Target, an endonuclease domain-containing protein from Bacteroidaceae (possibly a single domain of it): MRNELKVWAKSVKDKRNKWIDKNRENLLAHSTKEESILYNNLPKCIKNKCIRQKSITIGNHIYFYDIYIKTSKIAIEIDGGYHSLNKDYDKQRDYLSLKKGITTIRVTNEQVINSEALNDIINHIRAIHYGKLNKNNRLHHI

Starting minibinder, 75 residues: SAHEEAIDQLKAQMPDLMRIARETKTPQEFWDALSDDQQNTLKKVLLPPEEAELDLSEPAIRETFKFVRKVAARQ

A model of the two together, with the target as the first chain:
Amino acid sequence: MRNELKVWAKSVKDKRNKWIDKNRENLLAHSTKEESILYNNLPKCIKNKCIRQKSITIGNHIYFYDIYIKTSKIAIEIDGGYHSLNKDYDKQRDYLSLKKGITTIRVTNEQVINSEALNDIINHIRAIHYGKLNKNNRLHHI
Amino acid sequence: SAHEEAIDQLKAQMPDLMRIARETKTPQEFWDALSDDQQNTLKKVLLPPEEAELDLSEPAIRETFKFVRKVAARQ
Repeated sequence: MRNELKVWAKSVKDKRNKWIDKNRENLLAHSTKEESILYNNLPKCIKNKCIRQKSITIGNHIYFYDIYIKTSKIAIEIDGGYHSLNKDYDKQRDYLSLKKGITTIRVTNEQVINSEALNDIINHIRAIHYGKLNKNNRLHHI
Repeated sequence: SAHEEAIDQLKAQMPDLMRIARETKTPQEFWDALSDDQQNTLKKVLLPPEEAELDLSEPAIRETFKFVRKVAARQ
């Protein structure tokens, strides 16, 4: 039984990892210009902490965040059309993410391509990022 | 190791998992019928340590249900 469990567990993990790798590679290869614009405009100290197309399992489903800041656990989602038909789905996903300590910042393609709106987005991300890091530091000092 | 301990815990839980698998019809029904301890053991076995607080995906739940039913059928 013990060896069978180990072989089975490895098989399930390998299938999961293969599926995640394939889908992430596909999402990266088909990323939008708006995703690249936002990512490239992030401050260097934040960009260095990012994972693009970060897999996460919430509510028994695997999702991919467009941009994920690993140190502050911030997901940045860029809404590009079809997602507007699933607004209640997005709210539930963001709520479930928050229960896992992940804050979701949701923006539109139009906001990313407008230079003033983009600057506002970057400042908002920076404020939340450092706000979360400062809160974490106060918890560690207790 | 923590992974080897989780395998031993899963081995000990297999009789209950087999019973639940016989009593349920779908992978999700099986998963929802598990205790928190049973779910947490499977997460420790099937997820990287840094992801052990996350949920199992539907495909992983399906593979678990399929495997437990296969083992149960041999008993």

The site had a helical part, running from the target's R2 through L5, W8 and V12 to K15 and R16, and a strand-and-loop part from K54 to I62, with K73 and K100 nearby. It was rich in lysine and arginine. The starting binder laid helices 1, 3 and 4 against the helical part, while the loop between helices 3 and 4 reached across to I56, G59, N60 and K100. All the structures and binding outcomes here came from computation, and none was measured.

## Candidate 1: D55->N

The predicted effect of D55->N on binding was detrimental. In the binder's loop, D55 had formed a salt bridge with the target's K100 and a hydrogen bond to the backbone of G59. Asparagine, similar in shape but uncharged, only grazed G59 and N60, and the backbone hydrogen bond from the binder's L56 to the target's N60 disappeared too. The charge probably helped hold this stretch of loop in place. The starting design remained the current lead.

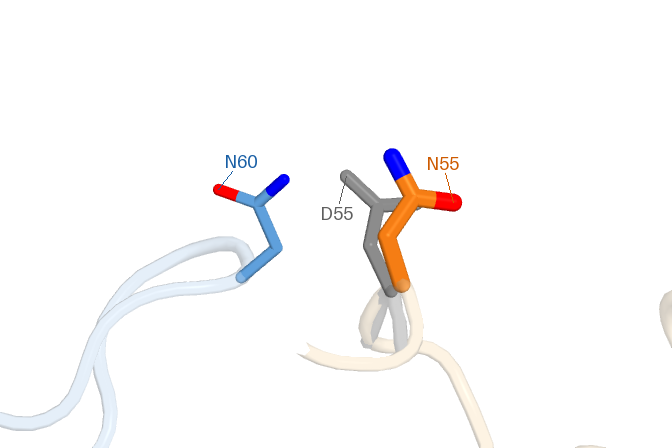
D55->N near the target's N60, with the old binder laid onto the new pose, the old side chain in gray, the new one in orange and target residues in blue. Each close-up shows one of several predicted models, with close polar atoms joined by dashes; the text follows the consensus of the predictions, so the two can differ.

## Candidate 2: P59->M and F67->Y

The pair P59->M and F67->Y, both in helix 4, came out as affinity-enhancing in the prediction. Proline had made no steady contact, whereas methionine lay against the target's K15 and R16, whose long aliphatic stems suit a flexible, nonpolar partner. Tyrosine kept the phenylalanine's packing on the target's E4, L5 and W8 and added a hydrogen bond to that E4. Elsewhere, the binder's D55 picked up the target's T57, while helix 1 lost the contacts of I7 with R2 and M14 with L5. Either swap could have supplied the gain, and both went into the new lead.

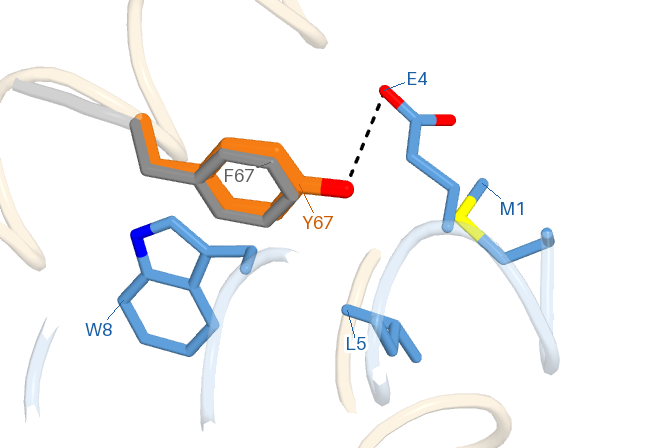
F67->Y beside the target's M1, E4, L5 and W8.

## Candidate 3: L56->E and A60->Q

The variant with L56->E and A60->Q was predicted to be a far weaker binder than the current lead. The loop residue L56 had hydrogen-bonded through its backbone to the target's N60, and A60, in helix 4, had just brushed the target's V12. The variant could not be placed with confidence, so there were no new contacts to read. Glutamate may have unsettled the loop, or glutamine may have lacked room, but the two could not be told apart. Both were dropped.

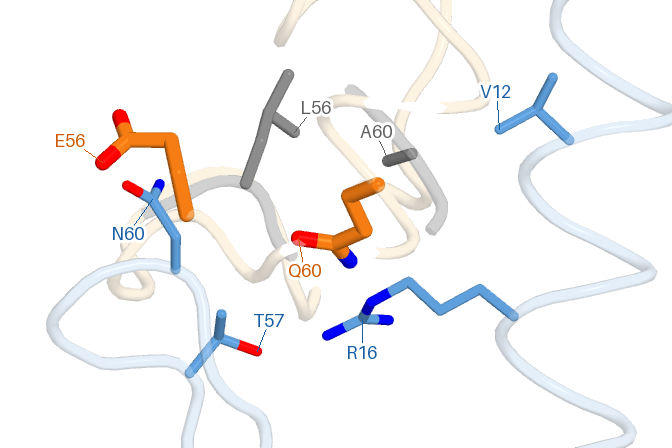
L56->E and A60->Q laid onto the earlier design's pose, with the target's V12, R16, T57 and N60.

## Candidate 4: L54->Q

Applied to the current lead, L54->Q was predicted to favor binding. This loop leucine had packed on the target's I56. Glutamine kept that packing and added a hydrogen bond to the backbone of the target's T57. A strand's exposed backbone offers polar groups that leucine's side chain cannot satisfy, which probably explains the advantage of an amide on a nonpolar stem. Q54 was carried forward.

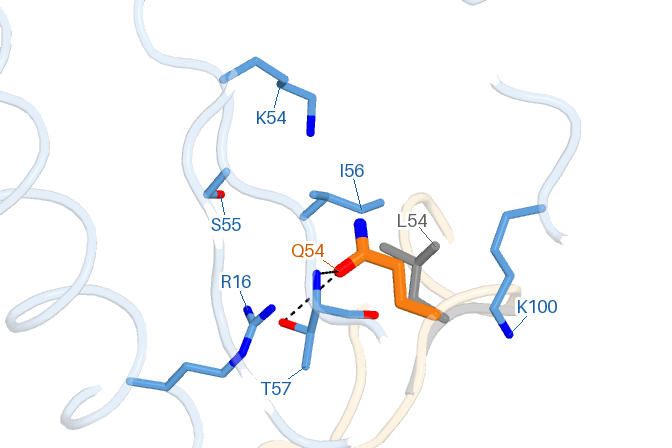
L54->Q among the target's R16, K54, S55, I56, T57 and K100.

## Candidate 5: K11->Q

The computed effect of K11->Q on binding was neutral. From helix 1, the lysine had packed on the target's M1 and L5. Glutamine did the same and also touched R2, although the hydrogen bond from the binder's Y67 to the target's E4 was lost. Position 11 seemed to work through its aliphatic portion, which both residues provide. The lead kept K11.

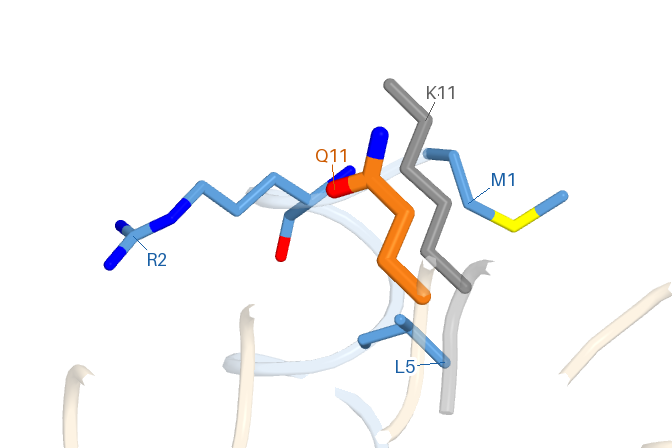
K11->Q next to the target's M1, R2 and L5.

## Candidate 6: E53->D

E53->D was classed as affinity-preserving in the prediction. In the current lead, this loop glutamate had a salt bridge with the target's K73 and a backbone hydrogen bond to K100. The shorter aspartate lost the bridge but kept the backbone bond, suggesting that the pairing with K73 was worth little. E53 stayed.

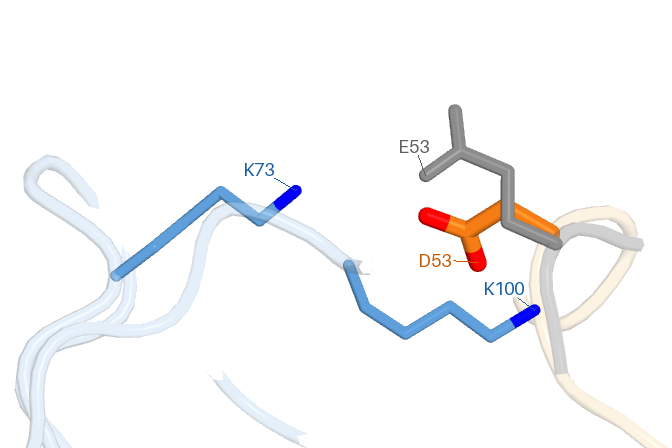
E53->D with the target's K73 and K100.

## Candidate 7: Q9->S

The Q9->S variant was expected to bind much as the current lead did. Neither residue at this helix 1 position made steady contact with the target, so trading one polar side chain for a smaller one had little to disturb. The swap was not kept.

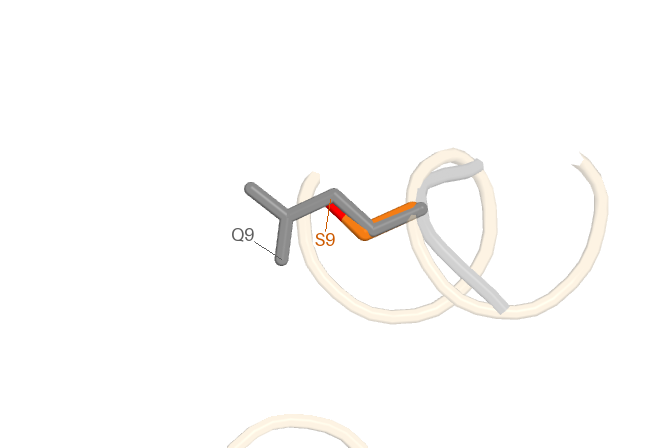
Q9->S, with no target residue close enough to be drawn.

## Candidate 8: L46->Y and E63->L

Together, L46->Y and E63->L were predicted to disfavor binding strongly. L46, in helix 3, had rested on the target's nonpolar W8, A9 and V12. E63, in helix 4, had packed on V12 and formed a salt bridge with K15. No reliable arrangement of the complex emerged for the variant. A bulky ring with a hydroxyl may have fitted the patch badly, and leucine could not pair with K15, but the blame could not be divided. The lead was unchanged.

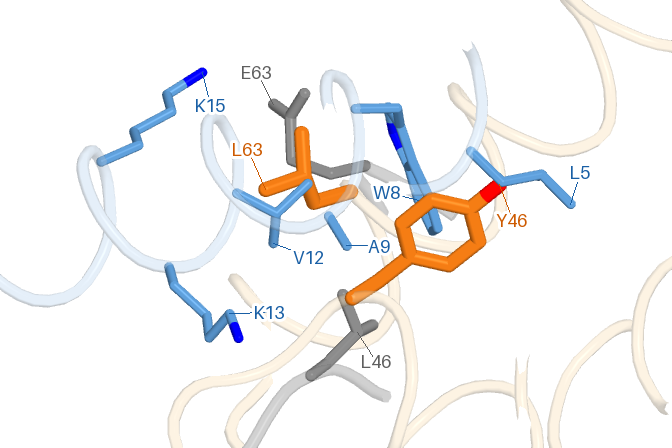
L46->Y and E63->L laid onto the earlier design's pose, with the target's L5, W8, A9, V12, K13 and K15.

## Candidate 9: E51->D

The modelled effect of E51->D on binding was favorable. The loop glutamate had formed a salt bridge with the target's R16, and aspartate both kept the bridge and packed against the arginine. The binder's L47 also settled onto R16, while its K43 came near the like-charged K100 of the target. The shorter acid plausibly drew the loop more snugly around R16, outweighing any repulsion. This candidate became the current lead.

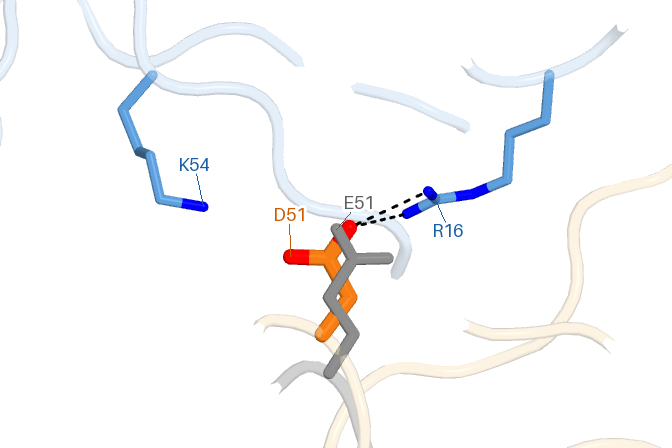
E51->D beside the target's R16 and K54.

## Candidate 10: Q54->T

Q54->T was computed to be sharply affinity-lowering. In the current lead, Q54 hydrogen-bonded to the target's R16 and T57, including the T57 backbone, and packed on I56 and T57. Threonine made only glancing contact with T57 and K100, and the binder's L47 and D51 stopped packing on R16. Helix 4 gained contacts with the target's K15, W19 and H61, evidently without making up the loss. Leucine had at least reached I56, so the position seemed to need length as well as polarity. Q54 was retained.

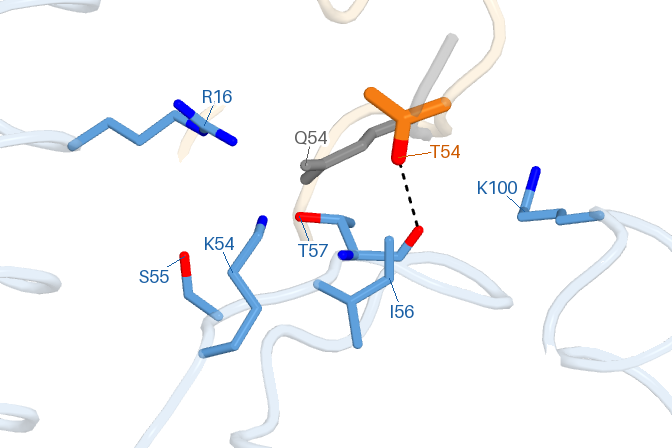
Q54->T among the target's R16, K54, S55, I56, T57 and K100.

## Candidate 11: I7->E

The I7->E variant was about level with the current lead in predicted binding. Like the isoleucine in helix 1, glutamate packed on the target's L5 and K6, and it added a salt bridge with K6. Meanwhile the binder's E4 lost its salt bridges with R2 and K6 and its backbone hydrogen bond to R2. The gain and losses may have cancelled, or these contacts may simply have mattered little. I7 stayed.

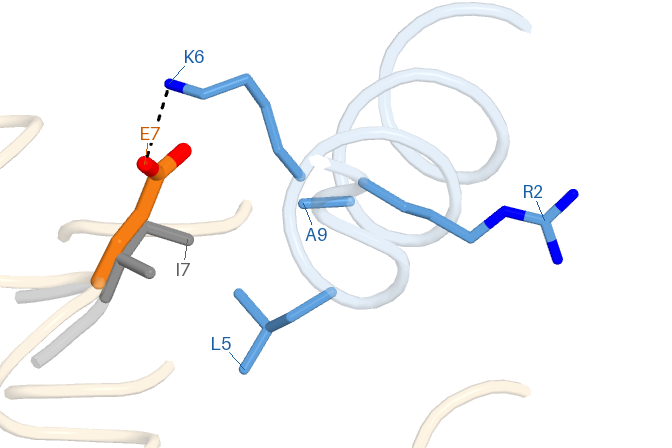
I7->E facing the target's R2, L5, K6 and A9.

## Candidate 12: L10->F and E63->D

Applied together, L10->F and E63->D were predicted to be binding-neutral. In helix 1, phenylalanine extended the leucine's contact with the target's L5 to include W8. In helix 4, aspartate kept the salt bridge with K15 but no longer reached V12. The binder's I7 and E58 gained contacts with the target's R2 and H61, respectively, while M59 slipped off R16. One swap could have masked the other, and neither was adopted.

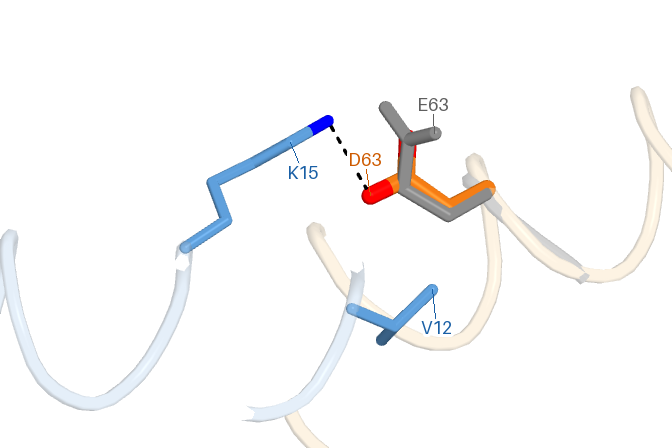
E63->D beside the target's V12 and K15.

## Candidate 13: D51->Y

The predicted effect of D51->Y on binding was severely detrimental. Tyrosine still packed on the target's R16, but the aspartate's salt bridge was gone. Glutamate and aspartate had both supplied that bridge, so negative charge looked like the main requirement here, though the ring's bulk may also have hurt. The lead kept D51.

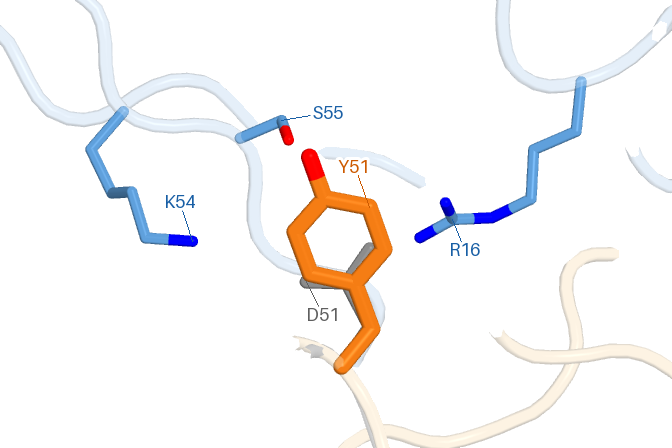
D51->Y with the target's R16, K54 and S55.

## Candidate 14: L46->F

L46->F registered as affinity-lowering in the prediction. Phenylalanine covered the target's W8, A9 and V12, as leucine had, and reached K13 as well. However, the binder's L47 and D51 lost their packing on R16, and its K43 moved away from the target's K100. The larger ring may have nudged the neighboring loop out of position. That would also fit candidate 8, although the tyrosine there was never tested alone. L46 stayed.

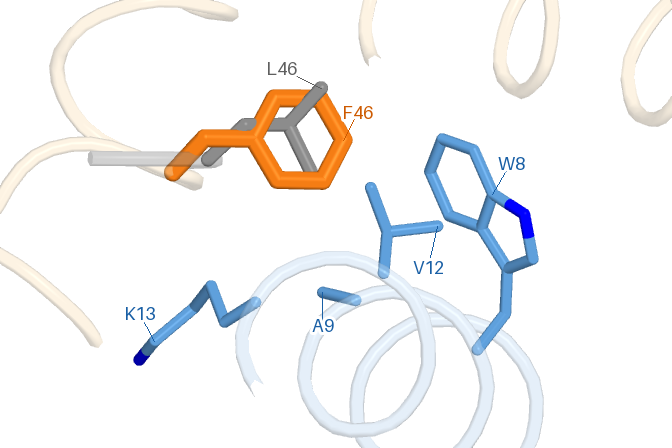
L46->F against the target's W8, A9, V12 and K13.

## Candidate 15: I7->R

The I7->R variant was predicted to bind about as well as the current lead. Arginine kept the isoleucine's packing on the target's L5 and K6, despite bringing a positive charge close to K6, and the binder's E4 again lost its links to R2 and K6. With nonpolar, acidic and basic residues faring alike, position 7 appeared indifferent to charge. The swap was set aside.

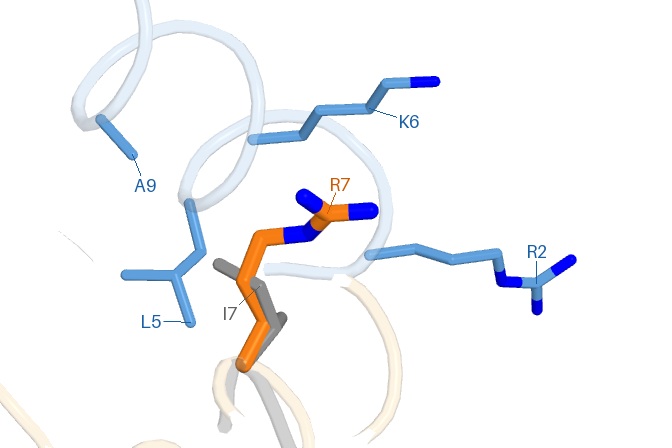
I7->R facing the target's R2, L5, K6 and A9.

## Candidate 16: E4->R

On the current lead, E4->R was computed to be binding-neutral. The binder's E4, early in helix 1, had salt bridges with the target's R2 and K6 and a backbone hydrogen bond to R2, whereas arginine made no lasting contact. The binder's I7 gained R2 and its E58 gained H61, while K11 lost L5. The lost bridges probably contributed little, as is common for solvent-exposed ion pairs. The lead kept E4.

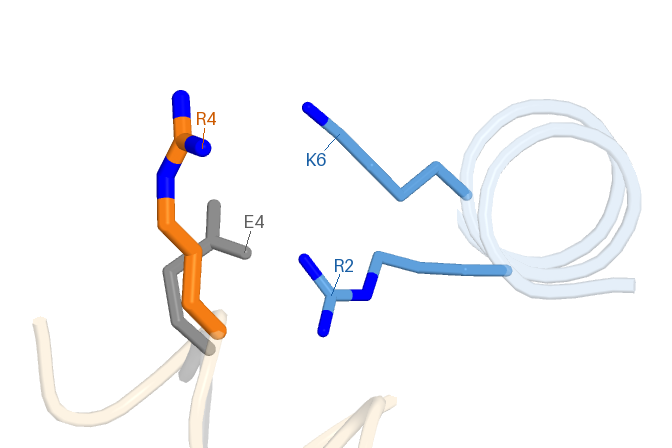
E4->R near the target's R2 and K6.

## The best design

Candidate 9 was the best overall. It carried E51->D, L54->Q, P59->M and F67->Y, and was predicted to bind far better than the starting design, with a confidently modelled interface.

Final sequence: SAHEEAIDQLKAQMPDLMRIARETKTPQEFWDALSDDQQNTLKKVLLPPEDAEQDLSEMAIRETFKYVRKVAARQ

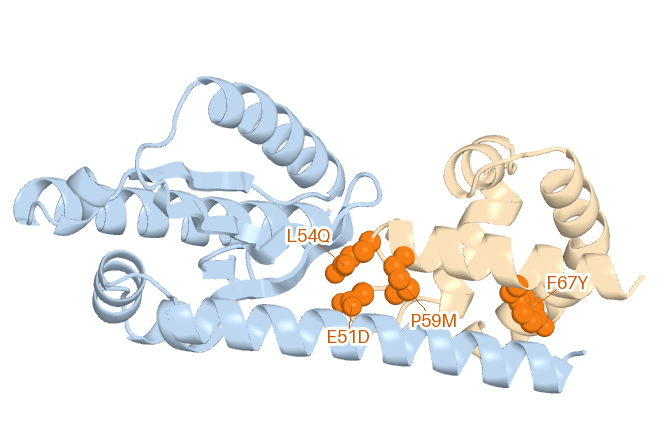
The whole final complex, with the target in pale blue, the binder in pale orange and the side chains that differ from the start as orange spheres.

## What the target wanted

The predictions pointed most clearly to the binder's loop. They favored an acid at 51, aspartate over glutamate, against the target's R16; glutamine at 54, long and polar enough to bond with R16 and T57 while packing on I56; and aspartate at 55, paired with K100 and the G59 backbone.

On the target's helix, they favored leucine at 46 over W8, A9 and V12. M59 against K15 and R16 and Y67 against E4, L5 and W8 were favored as a pair, though the tyrosine's hydrogen bond did not persist in the final model. An acid at 63 facing K15 looked prudent but was never tested in isolation. Binder positions 4, 7, 9, 11 and 53 tolerated the swaps tried, even where salt bridges were lost.

The predictions argued against an aromatic ring at 46 or 51, a short side chain at 54, loss of the charge at 55, and the combination of glutamate at 56 with glutamine at 60.